Nanobody variants against an ArsR family transcriptional regulator

Target, an ArsR family transcriptional regulator from an uncultured archaeon (possibly one domain of it): MRMNSGPLDEDVLVGTRKRIYEYIRKHPGCYFREIARDLKIAHGDLQYNLNRLEKLGYIVSKKKRLFKHFFVNESMNAQDQALMESFSHETEREIIFLLLKGGNLSNNEMSRLLKLSPPTVSWHVKRLLEAGLVERVQDDRNVKFKLSVSPEKVEQFMMQYRAGFFEKLVDRFMDMWMDLSNFKKSDKNDKRD

Starting nanobody and first baseline, numbered sequentially along the chain: QVQLVETGGGLVQPGGSLRLSCAASGFTEVIILEGWARQVPGKGLEWVSYIFFYLTPFYQDSVKGRFTISRDNAKSTVYLQMNSLKPEDTAVYYCATLTLTGSSLGEIASWGQGTQVTVSS

The two are predicted to dock like this:
Amino acid sequence: MRMNSGPLDEDVLVGTRKRIYEYIRKHPGCYFREIARDLKIAHGDLQYNLNRLEKLGYIVSKKKRLFKHFFVNESMNAQDQALMESFSHETEREIIFLLLKGGNLSNNEMSRLLKLSPPTVSWHVKRLLEAGLVERVQDDRNVKFKLSVSPEKVEQFMMQYRAGFFEKLVDRFMDMWMDLSNFKKSDKNDKRD
Amino acid sequence: QVQLVETGGGLVQPGGSLRLSCAASGFTEVIILEGWARQVPGKGLEWVSYIFFYLTPFYQDSVKGRFTISRDNAKSTVYLQMNSLKPEDTAVYYCATLTLTGSSLGEIASWGQGTQVTVSS
Repeated sequence: MRMNSGPLDEDVLVGTRKRIYEYIRKHPGCYFREIARDLKIAHGDLQYNLNRLEKLGYIVSKKKRLFKHFFVNESMNAQDQALMESFSHETEREIIFLLLKGGNLSNNEMSRLLKLSPPTVSWHVKRLLEAGLVERVQDDRNVKFKLSVSPEKVEQFMMQYRAGFFEKLVDRFMDMWMDLSNFKKSDKNDKRD
Repeated sequence: QVQLVETGGGLVQPGGSLRLSCAASGFTEVIILEGWARQVPGKGLEWVSYIFFYLTPFYQDSVKGRFTISRDNAKSTVYLQMNSLKPEDTAVYYCATLTLTGSSLGEIASWGQGTQVTVSS
């Protein structure tokens, strides 16, 4: 699953990026120069963060005359925002998928399935807990975790906001059938791992 | 390693019904897609139906309205209810999964041995 791990897999709404988002929330329709001036952010850094916020669906821009004006994406509720942020991080995305399939899992079970150290998994689980996407299950002998969001909500989010990822998975699944046909003809003992 | 076992095939008359089962065992990976394909005599392998994250079904146009895919998570089993069967539905039906491995940066496909469905008078 870790196909798209990159330097921006960390929490999107922290530090400077969070300050920019909150500014836009408080000043709907603001434009670039206002943000840069009021928050004292260098233009390159501001451009980068605005591009990320828009690409991830936190804000939208509308062109009025010659300038872009920025707005919070009003169609994205708090739960969608949490999902969008967590899905930008490969490990948190994979934890969400594991909990969709397996229900309640312990840190050790997730560590084994992801082939990551327990401290690494614990770090990411803590972020999911803070985001309200995961909760602890009451089990005196074993601490386990489950999704706080419904499977339907995660699926709707994937189709609505991560359509490209969903389509890639479907395309891979369709290609698998073609591969299966070729391997079944050429190798009687061949099964895909 | 994921093992898939298909059951429920057989001989049925046109207009009849069959229910195929695909039991999955021996896996520790996250299943993201699970579904059915069929090998029609004289034609290649074609997909029939799949289910995304155990929730949303998708169907090939030729079976839409006649076939229903469903899943029993407690039994790790996917079903294909086939109604209003036609001679052209005659095929070997395979179930398959697409899983994500915990350490893999890719997808793993697994499939079963297949079960024969014959629709004939």

All structures and binding effects described here are computed, and none is measured.

Variant 1. The binder mutations are Val30 to Gly, Tyr50 to Asp and Ser110 to Lys. In CDR1, Val30 rests against target Phe97 and Leu98; in CDR2, Tyr50 meets target Phe173 and Met174; Ser110 in CDR3 has no stable partner. The calculation disfavors the variant and cannot place it reliably. Removing nonpolar surface from two hydrophobic patches is a plausible cause.

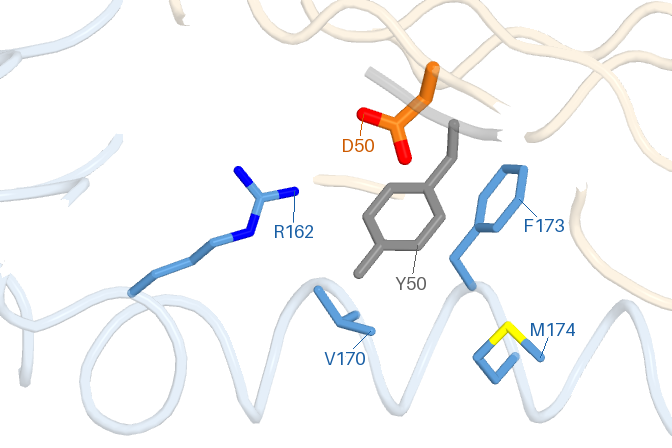
Tyr50 to Asp near target Val170, Phe173 and Met174, with the old side chain gray, the new one orange and target residues blue. The close-ups each come from a single predicted structure, whose polar contacts are dashed; the text goes by what most predictions agree on, which may be fewer bonds.

Variant 2. Tyr54 goes to Trp, Leu55 to Val and Leu98 to Arg. Tyr54 grazes target Lys101, Leu55 lies against target Glu155, and Leu98 in CDR3 contacts target Arg172 and Phe173. The result is a predicted loss, with no dependable binding geometry. Arg98 would bring positive charge beside target Arg172, which may contribute.

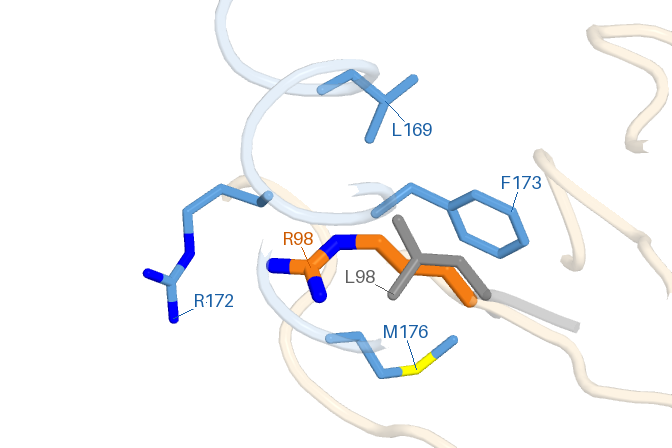
Leu98 to Arg beside target Leu169, Arg172, Phe173 and Met176.

Variant 3. Phe52, which contacts target Glu155 and Phe166, becomes Pro, and Ser103, which brushes target Leu113 and Leu114, becomes Ala. This pair is disfavored by the calculation, and its placement is uncertain. Proline is the likelier cause, since it removes an aromatic ring and constrains the CDR2 backbone.

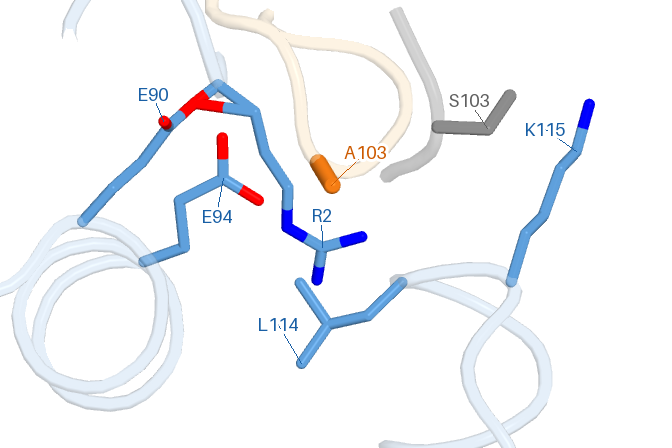
Ser103 to Ala, overlaid on the earlier design's pose, near target Glu90, Glu94, Leu114 and Lys115.

Variant 4. The mutations are Val30 to Asp, Gly35 to His and Thr56 to Arg. Val30 touches target Phe97 and Leu98, Gly35 sits just within reach of target Phe173 and Trp177, and Thr56 hydrogen-bonds to target Glu155 through backbone and side chain. A loss is predicted, and no reliable complex emerges. Charge against a nonpolar patch, crowding at position 35 or removal of the threonine hydroxyl could each be responsible.

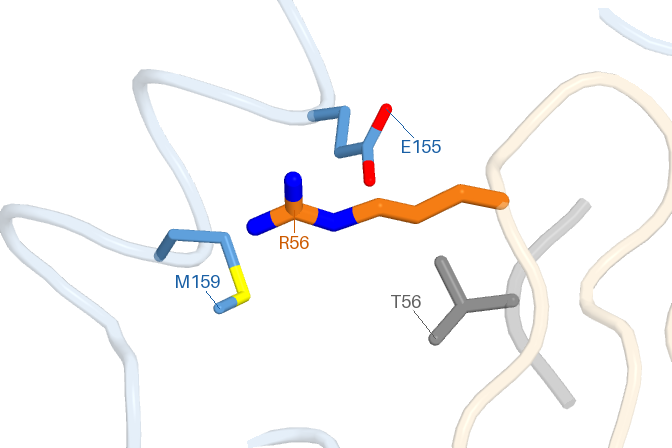
Thr56 to Arg with target Glu155 and Met159.

Variant 5. Two CDR2 residues change, Leu55 to Phe and Pro57 to Thr. Leu55 touches target Glu155, while Pro57 has no lasting contact. The calculation favors the pair, which becomes the baseline. Phe55 spreads across target Pro151, Glu152 and Glu155, and its backbone hydrogen-bonds to Glu155. Thr57 stays clear of the target. The broader packing may explain the gain, although replacing proline could also let the loop settle.

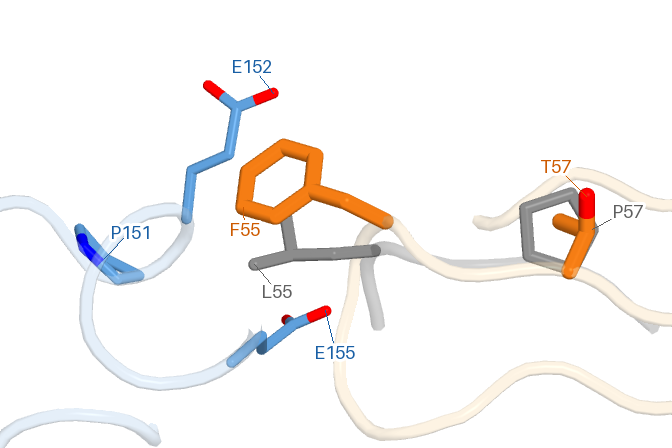
Leu55 to Phe and Pro57 to Thr, with target Pro151, Glu152 and Glu155.

Variant 6. Phe53 goes to Asn, Phe55 to Lys, Ala96 to Leu and Gly102 to Lys. Phe53 sits among target Phe97, Leu100, Glu155 and Met158, and Phe55 covers target Pro151, Glu152 and Glu155. Ala96 meets target Met176 and Trp177, and Gly102 skims target Glu94 and Leu113. The predicted loss is large, and the binder cannot be positioned with confidence. Two polar replacements probably weaken CDR2 packing, and Leu96 may be too bulky.

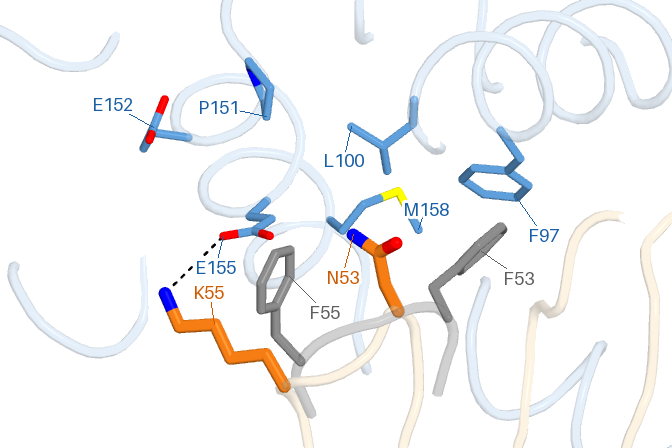
Phe53 to Asn and Phe55 to Lys, near target Phe97, Leu100, Pro151, Glu155 and Met158.

Variant 7. Leu33 becomes Val, Ser103 becomes Asn and Ser110 becomes Gly. Leu33 contacts target Leu169, Val170 and Phe173. The serines are marginal, with Ser103 near target Glu90, Glu94 and Leu114, and Ser110 near target Met176. The calculation strongly disfavors the combination and gives no trustworthy geometry. Valine may be too short to fill leucine's hydrophobic site.

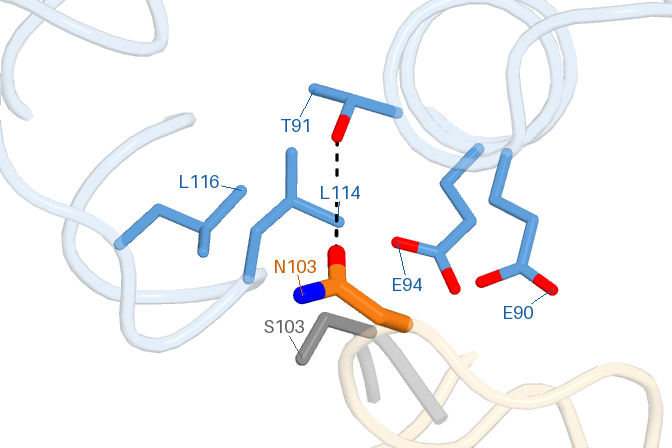
Ser103 to Asn near target Glu90, Thr91, Glu94 and Leu114.

Variant 8. The mutations are Glu29 to Leu, Ile31 to Ser, Phe53 to Leu and Tyr54 to Val. Glu29 grazes target Lys101, and Ile31 has no regular partner. Phe53 contacts target Phe97, Leu100, Glu155 and Met158, while Tyr54 touches and hydrogen-bonds to target Leu100 and Lys101, with a backbone bond to Glu155. A predicted gain makes this the baseline. Target Lys101 now has a hydrogen bond to the Ser31 backbone and a salt bridge with binder Glu34, though binder Arg71 brings a like charge nearby. Leu53 and Val54 keep most of the packing, and Leu29 brushes target Leu113. The smaller side chains may give Lys101 room to reach its polar partners.

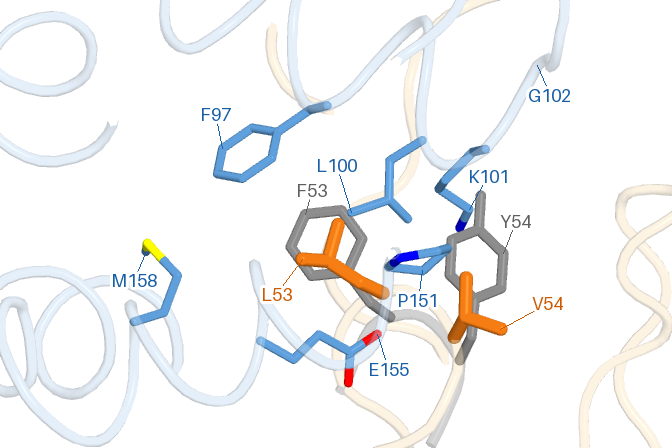
Phe53 to Leu and Tyr54 to Val, with target Phe97, Leu100, Lys101 and Glu155.

Variant 9. Ile32 goes to Leu, Gly35 to Glu and Tyr50 to Ser. Ile32 contacts target Phe97 and Leu169, Gly35 lightly touches target Phe173 and Trp177, and Tyr50 covers target Val170, Phe173 and Met174. This gives a large predicted loss. Leu32 keeps the same partners, but Ser50 loses contact, and Glu35 presses against both target rings, hydrogen-bonding to Trp177. That bond probably cannot repay the missing tyrosine and a charge in nonpolar surroundings.

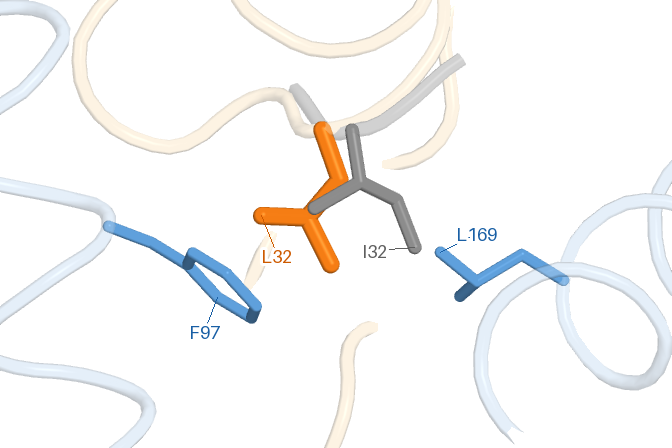
Ile32 to Leu with target Phe97 and Leu169.

Variant 10. Tyr50, on the same target patch, becomes Leu, and Thr101, which skims target Glu94, becomes His. The variant is disfavored by the calculation. Leu50 retains target Phe173 and Met174 but not Val170, and His101 has no stable contact. Despite new contacts elsewhere in CDR3, the result suggests that position 50 needs the reach of a ring as well as hydrophobicity.

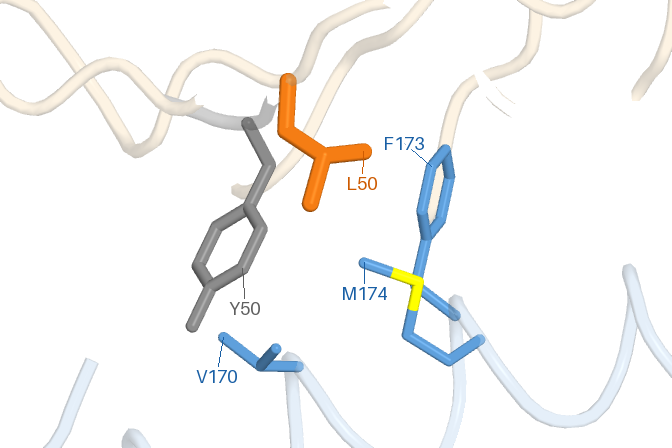
Tyr50 to Leu with target Val170, Phe173 and Met174.

Variant 11. Thr28 goes to Ile and Thr97 to Ser. Thr28 has no consistent partner, and Thr97 only brushes target Phe173 and Met176. The prediction is essentially unchanged, so the baseline stays. Ile28 grazes target Lys101 and Ser97 keeps the same faint contacts, suggesting that neither position contributes much.

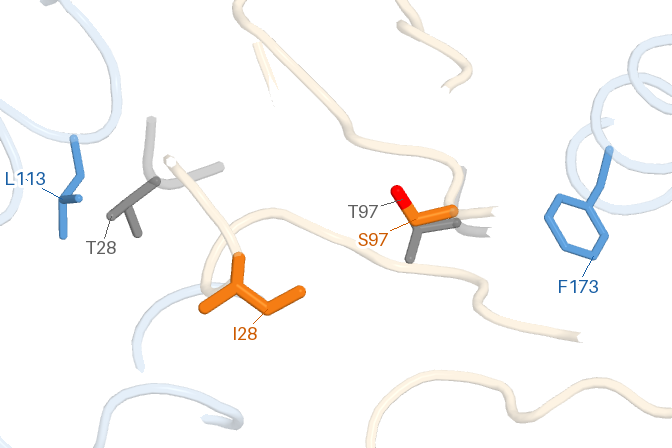
Thr97 to Ser and Thr28 to Ile, with target Leu113 and Phe173.

Variant 12. The mutations are Val30 to Thr, Ser31 to Thr, Phe58 to Tyr and Glu107 to Gly. Val30 now only skims target Leu98, the Ser31 backbone bonds to target Lys101, Phe58 contacts target Phe166, and Glu107 forms a salt bridge with target Arg172. Together they give a predicted loss. The first three positions keep their partners, Gly107 trades the salt bridge for a backbone hydrogen bond, and binder Ile32 loses target Phe97. These changes do not single out a cause.

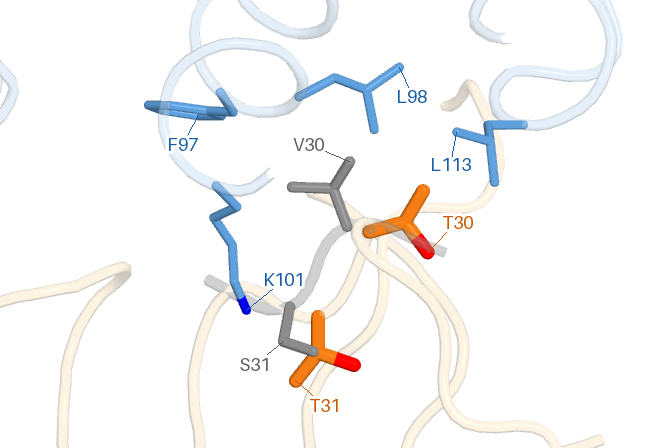
Val30 to Thr and Ser31 to Thr, near target Phe97, Leu98, Lys101 and Leu113.

Variant 13. In CDR3, Ser104 becomes Arg and Ala109 becomes Phe. Ser104 grazes target Glu90, and Ala109 touches target Met176. The calculation is indifferent, and neither mutation is kept. Arg104 remains marginal, while Phe109 extends to target Phe173 and Trp177. Binder Leu100 meanwhile shifts from target Phe97 to Leu169, so the added packing may be offset by loop rearrangement.

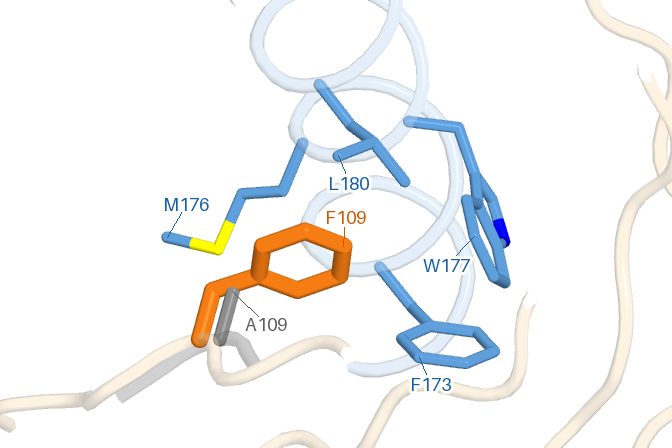
Ala109 to Phe with target Phe173, Met176, Trp177 and Leu180.

Variant 14. Ile32 goes to Thr, Gly35 to Tyr and Leu53 to Val. Ile32 contacts target Phe97 and Leu169, Gly35 lies close to target Phe173 and Trp177, and Leu53 meets target Phe97, Leu100, Lys101 and Glu155. The set is strongly disfavored by the calculation. Thr32 and Val53 both lose Phe97. Tyr35 reaches target Phe173 and Met176, while binder Leu33 loses target Val170 and Tyr50 loses target Met174. The new ring may be pushing its neighbors out of place.

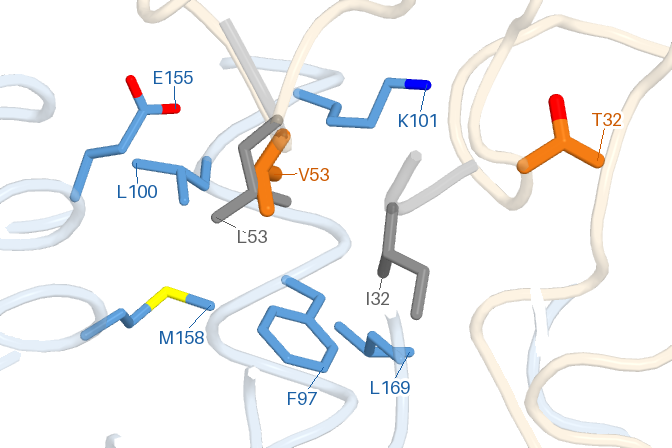
Leu53 to Val and Ile32 to Thr, with target Phe97, Leu100, Lys101, Met158 and Leu169.

Variant 15. Val30 becomes Thr, Thr99 becomes Ser and Ile108 becomes Phe. Val30 brushes target Leu98, and the two CDR3 residues have no lasting partners. A gain is predicted, and all three enter the baseline. Thr30 lightly touches target Leu98 and Leu113, Ser99 and Phe108 remain out of contact, and framework Tyr94 picks up target Leu180. The contacts do little to explain the gain.

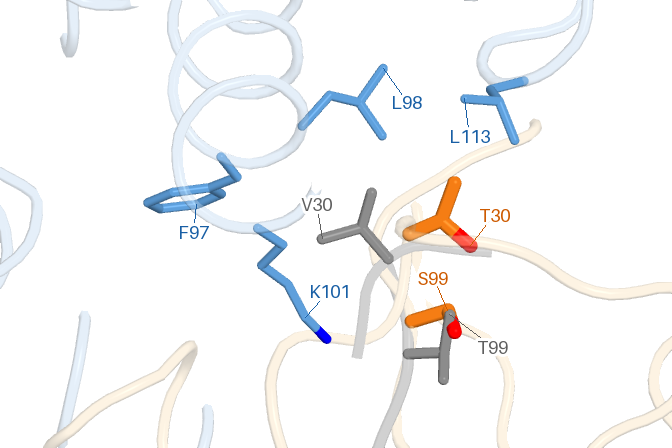
Val30 to Thr and Thr99 to Ser, with target Phe97, Leu98, Lys101 and Leu113.

Variant 16. The mutations are Ile32 to Val, Phe55 to Ile and Glu107 to Asp. Ile32 touches target Phe97, Phe55 covers target Pro151, Glu152 and Glu155, and Glu107 is salt-bridged to target Arg172. The variant is favored by the calculation and becomes the baseline. Val32 contacts both target Phe97 and Leu169, Ile55 keeps the contacts of Phe55, and binder Phe52 gains target Glu155. Asp107 leaves the target, so its salt bridge appears dispensable. A closer fit of the smaller hydrophobic residues may account for the gain.

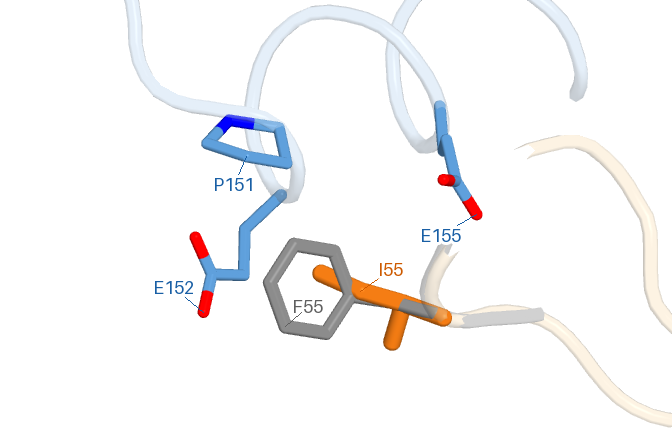
Phe55 to Ile with target Pro151, Glu152 and Glu155.

Variant 17. Ser31 goes to Asp, Leu98 to Tyr and Ser103 to Pro. Ser31 hydrogen-bonds to target Lys101 through backbone and side chain, Leu98 contacts target Leu169 and Phe173, and Ser103 skims target Glu90 and Glu94. The outcome is a predicted loss. Asp31 keeps only the backbone bond. Tyr98 adds target Met176 and a hydrogen bond to Arg172, and Pro103 rests against target Glu90. The added contacts may not compensate for the missing serine bond or possible strain in CDR3.

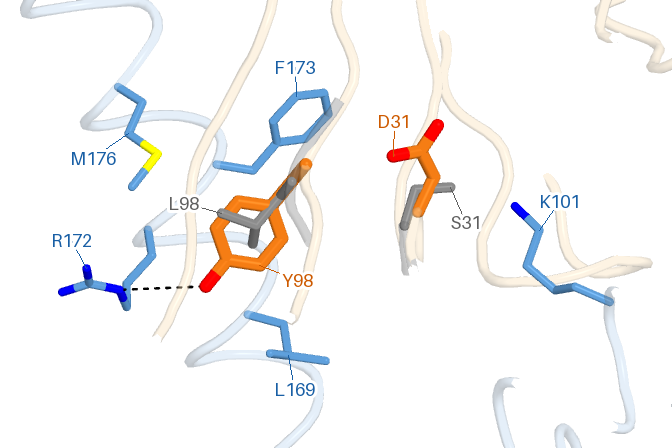
Leu98 to Tyr and Ser31 to Asp, with target Lys101, Leu169, Arg172, Phe173 and Met176.

Variant 18. Leu33 becomes Glu, Gly106 becomes Arg and Asp107 becomes Asn. Leu33 sits against target Leu169, Val170 and Phe173, while the other two have no stable partners. The calculation predicts a large loss. The binder shifts, and Glu33 leaves the hydrophobic patch for a salt bridge with target Lys101, which loses binder Leu29 and Ser31. Arg106 stays out of contact and Asn107 grazes target Arg172. Replacing a nonpolar anchor with a charge is the likeliest cause.

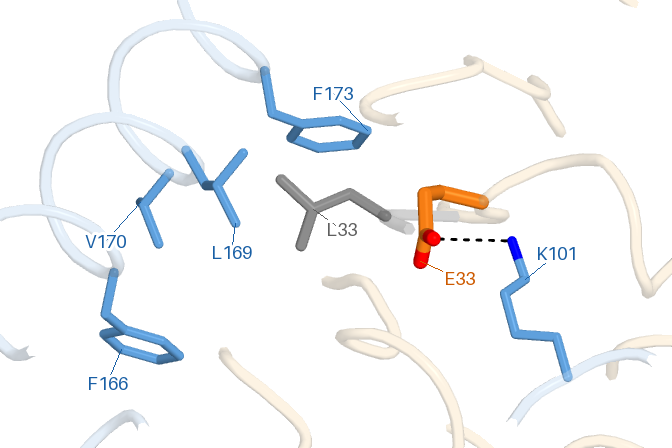
Leu33 to Glu with target Lys101, Phe166, Leu169, Val170 and Phe173.

The best design is variant 16, which builds on variants 5, 8 and 15. It has a confidently modelled interface and a large predicted gain over the start.

Final sequence: QVQLVETGGGLVQPGGSLRLSCAASGFTLTSVLEGWARQVPGKGLEWVSYIFLVITTFYQDSVKGRFTISRDNAKSTVYLQMNSLKPEDTAVYYCATLSLTGSSLGDFASWGQGTQVTVSS

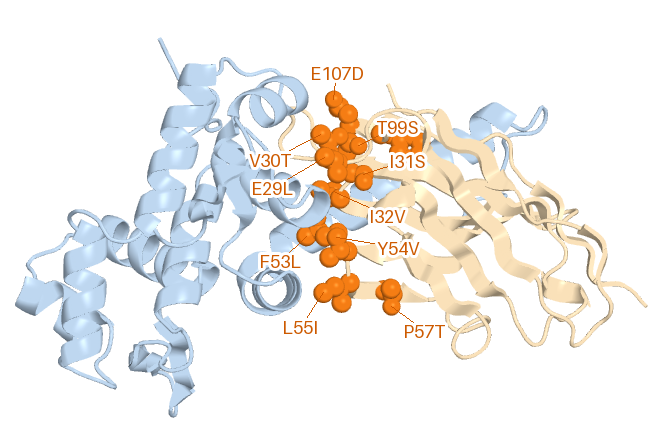
The final complex, with the target pale blue, the binder pale orange and side chains that differ from the start as orange spheres.

The predictions favor a largely hydrophobic binder surface against this target's helices. Binder Leu33, Tyr50 and Leu98 surround target Phe173 and its neighbors, and every variant replacing one of them is disfavored, though always alongside other mutations. Aliphatic Val32, Leu53 and Leu100 of the binder cover target Phe97, while aromatic Phe52 and Phe58 meet target Phe166. Framework Ala37, Leu45, Trp47, Tyr94 and Trp111 extend the interface over target Met174, Trp177 and Leu180.

The favored polar contacts center on two target residues. Glu155 takes hydrogen bonds from the backbone of binder positions 54 to 56 and the Thr56 hydroxyl, with Ile or Phe at 55 packing alongside. Lys101 pairs with binder Ser31 and Glu34.

The calculations argue against charged or small polar residues at the hydrophobic anchors, against shortening binder Leu33, and against adding a side chain at binder Gly35. Extra contacts, hydrogen bonds or salt bridges do not by themselves bring a predicted gain, particularly when nonpolar packing is given up for them.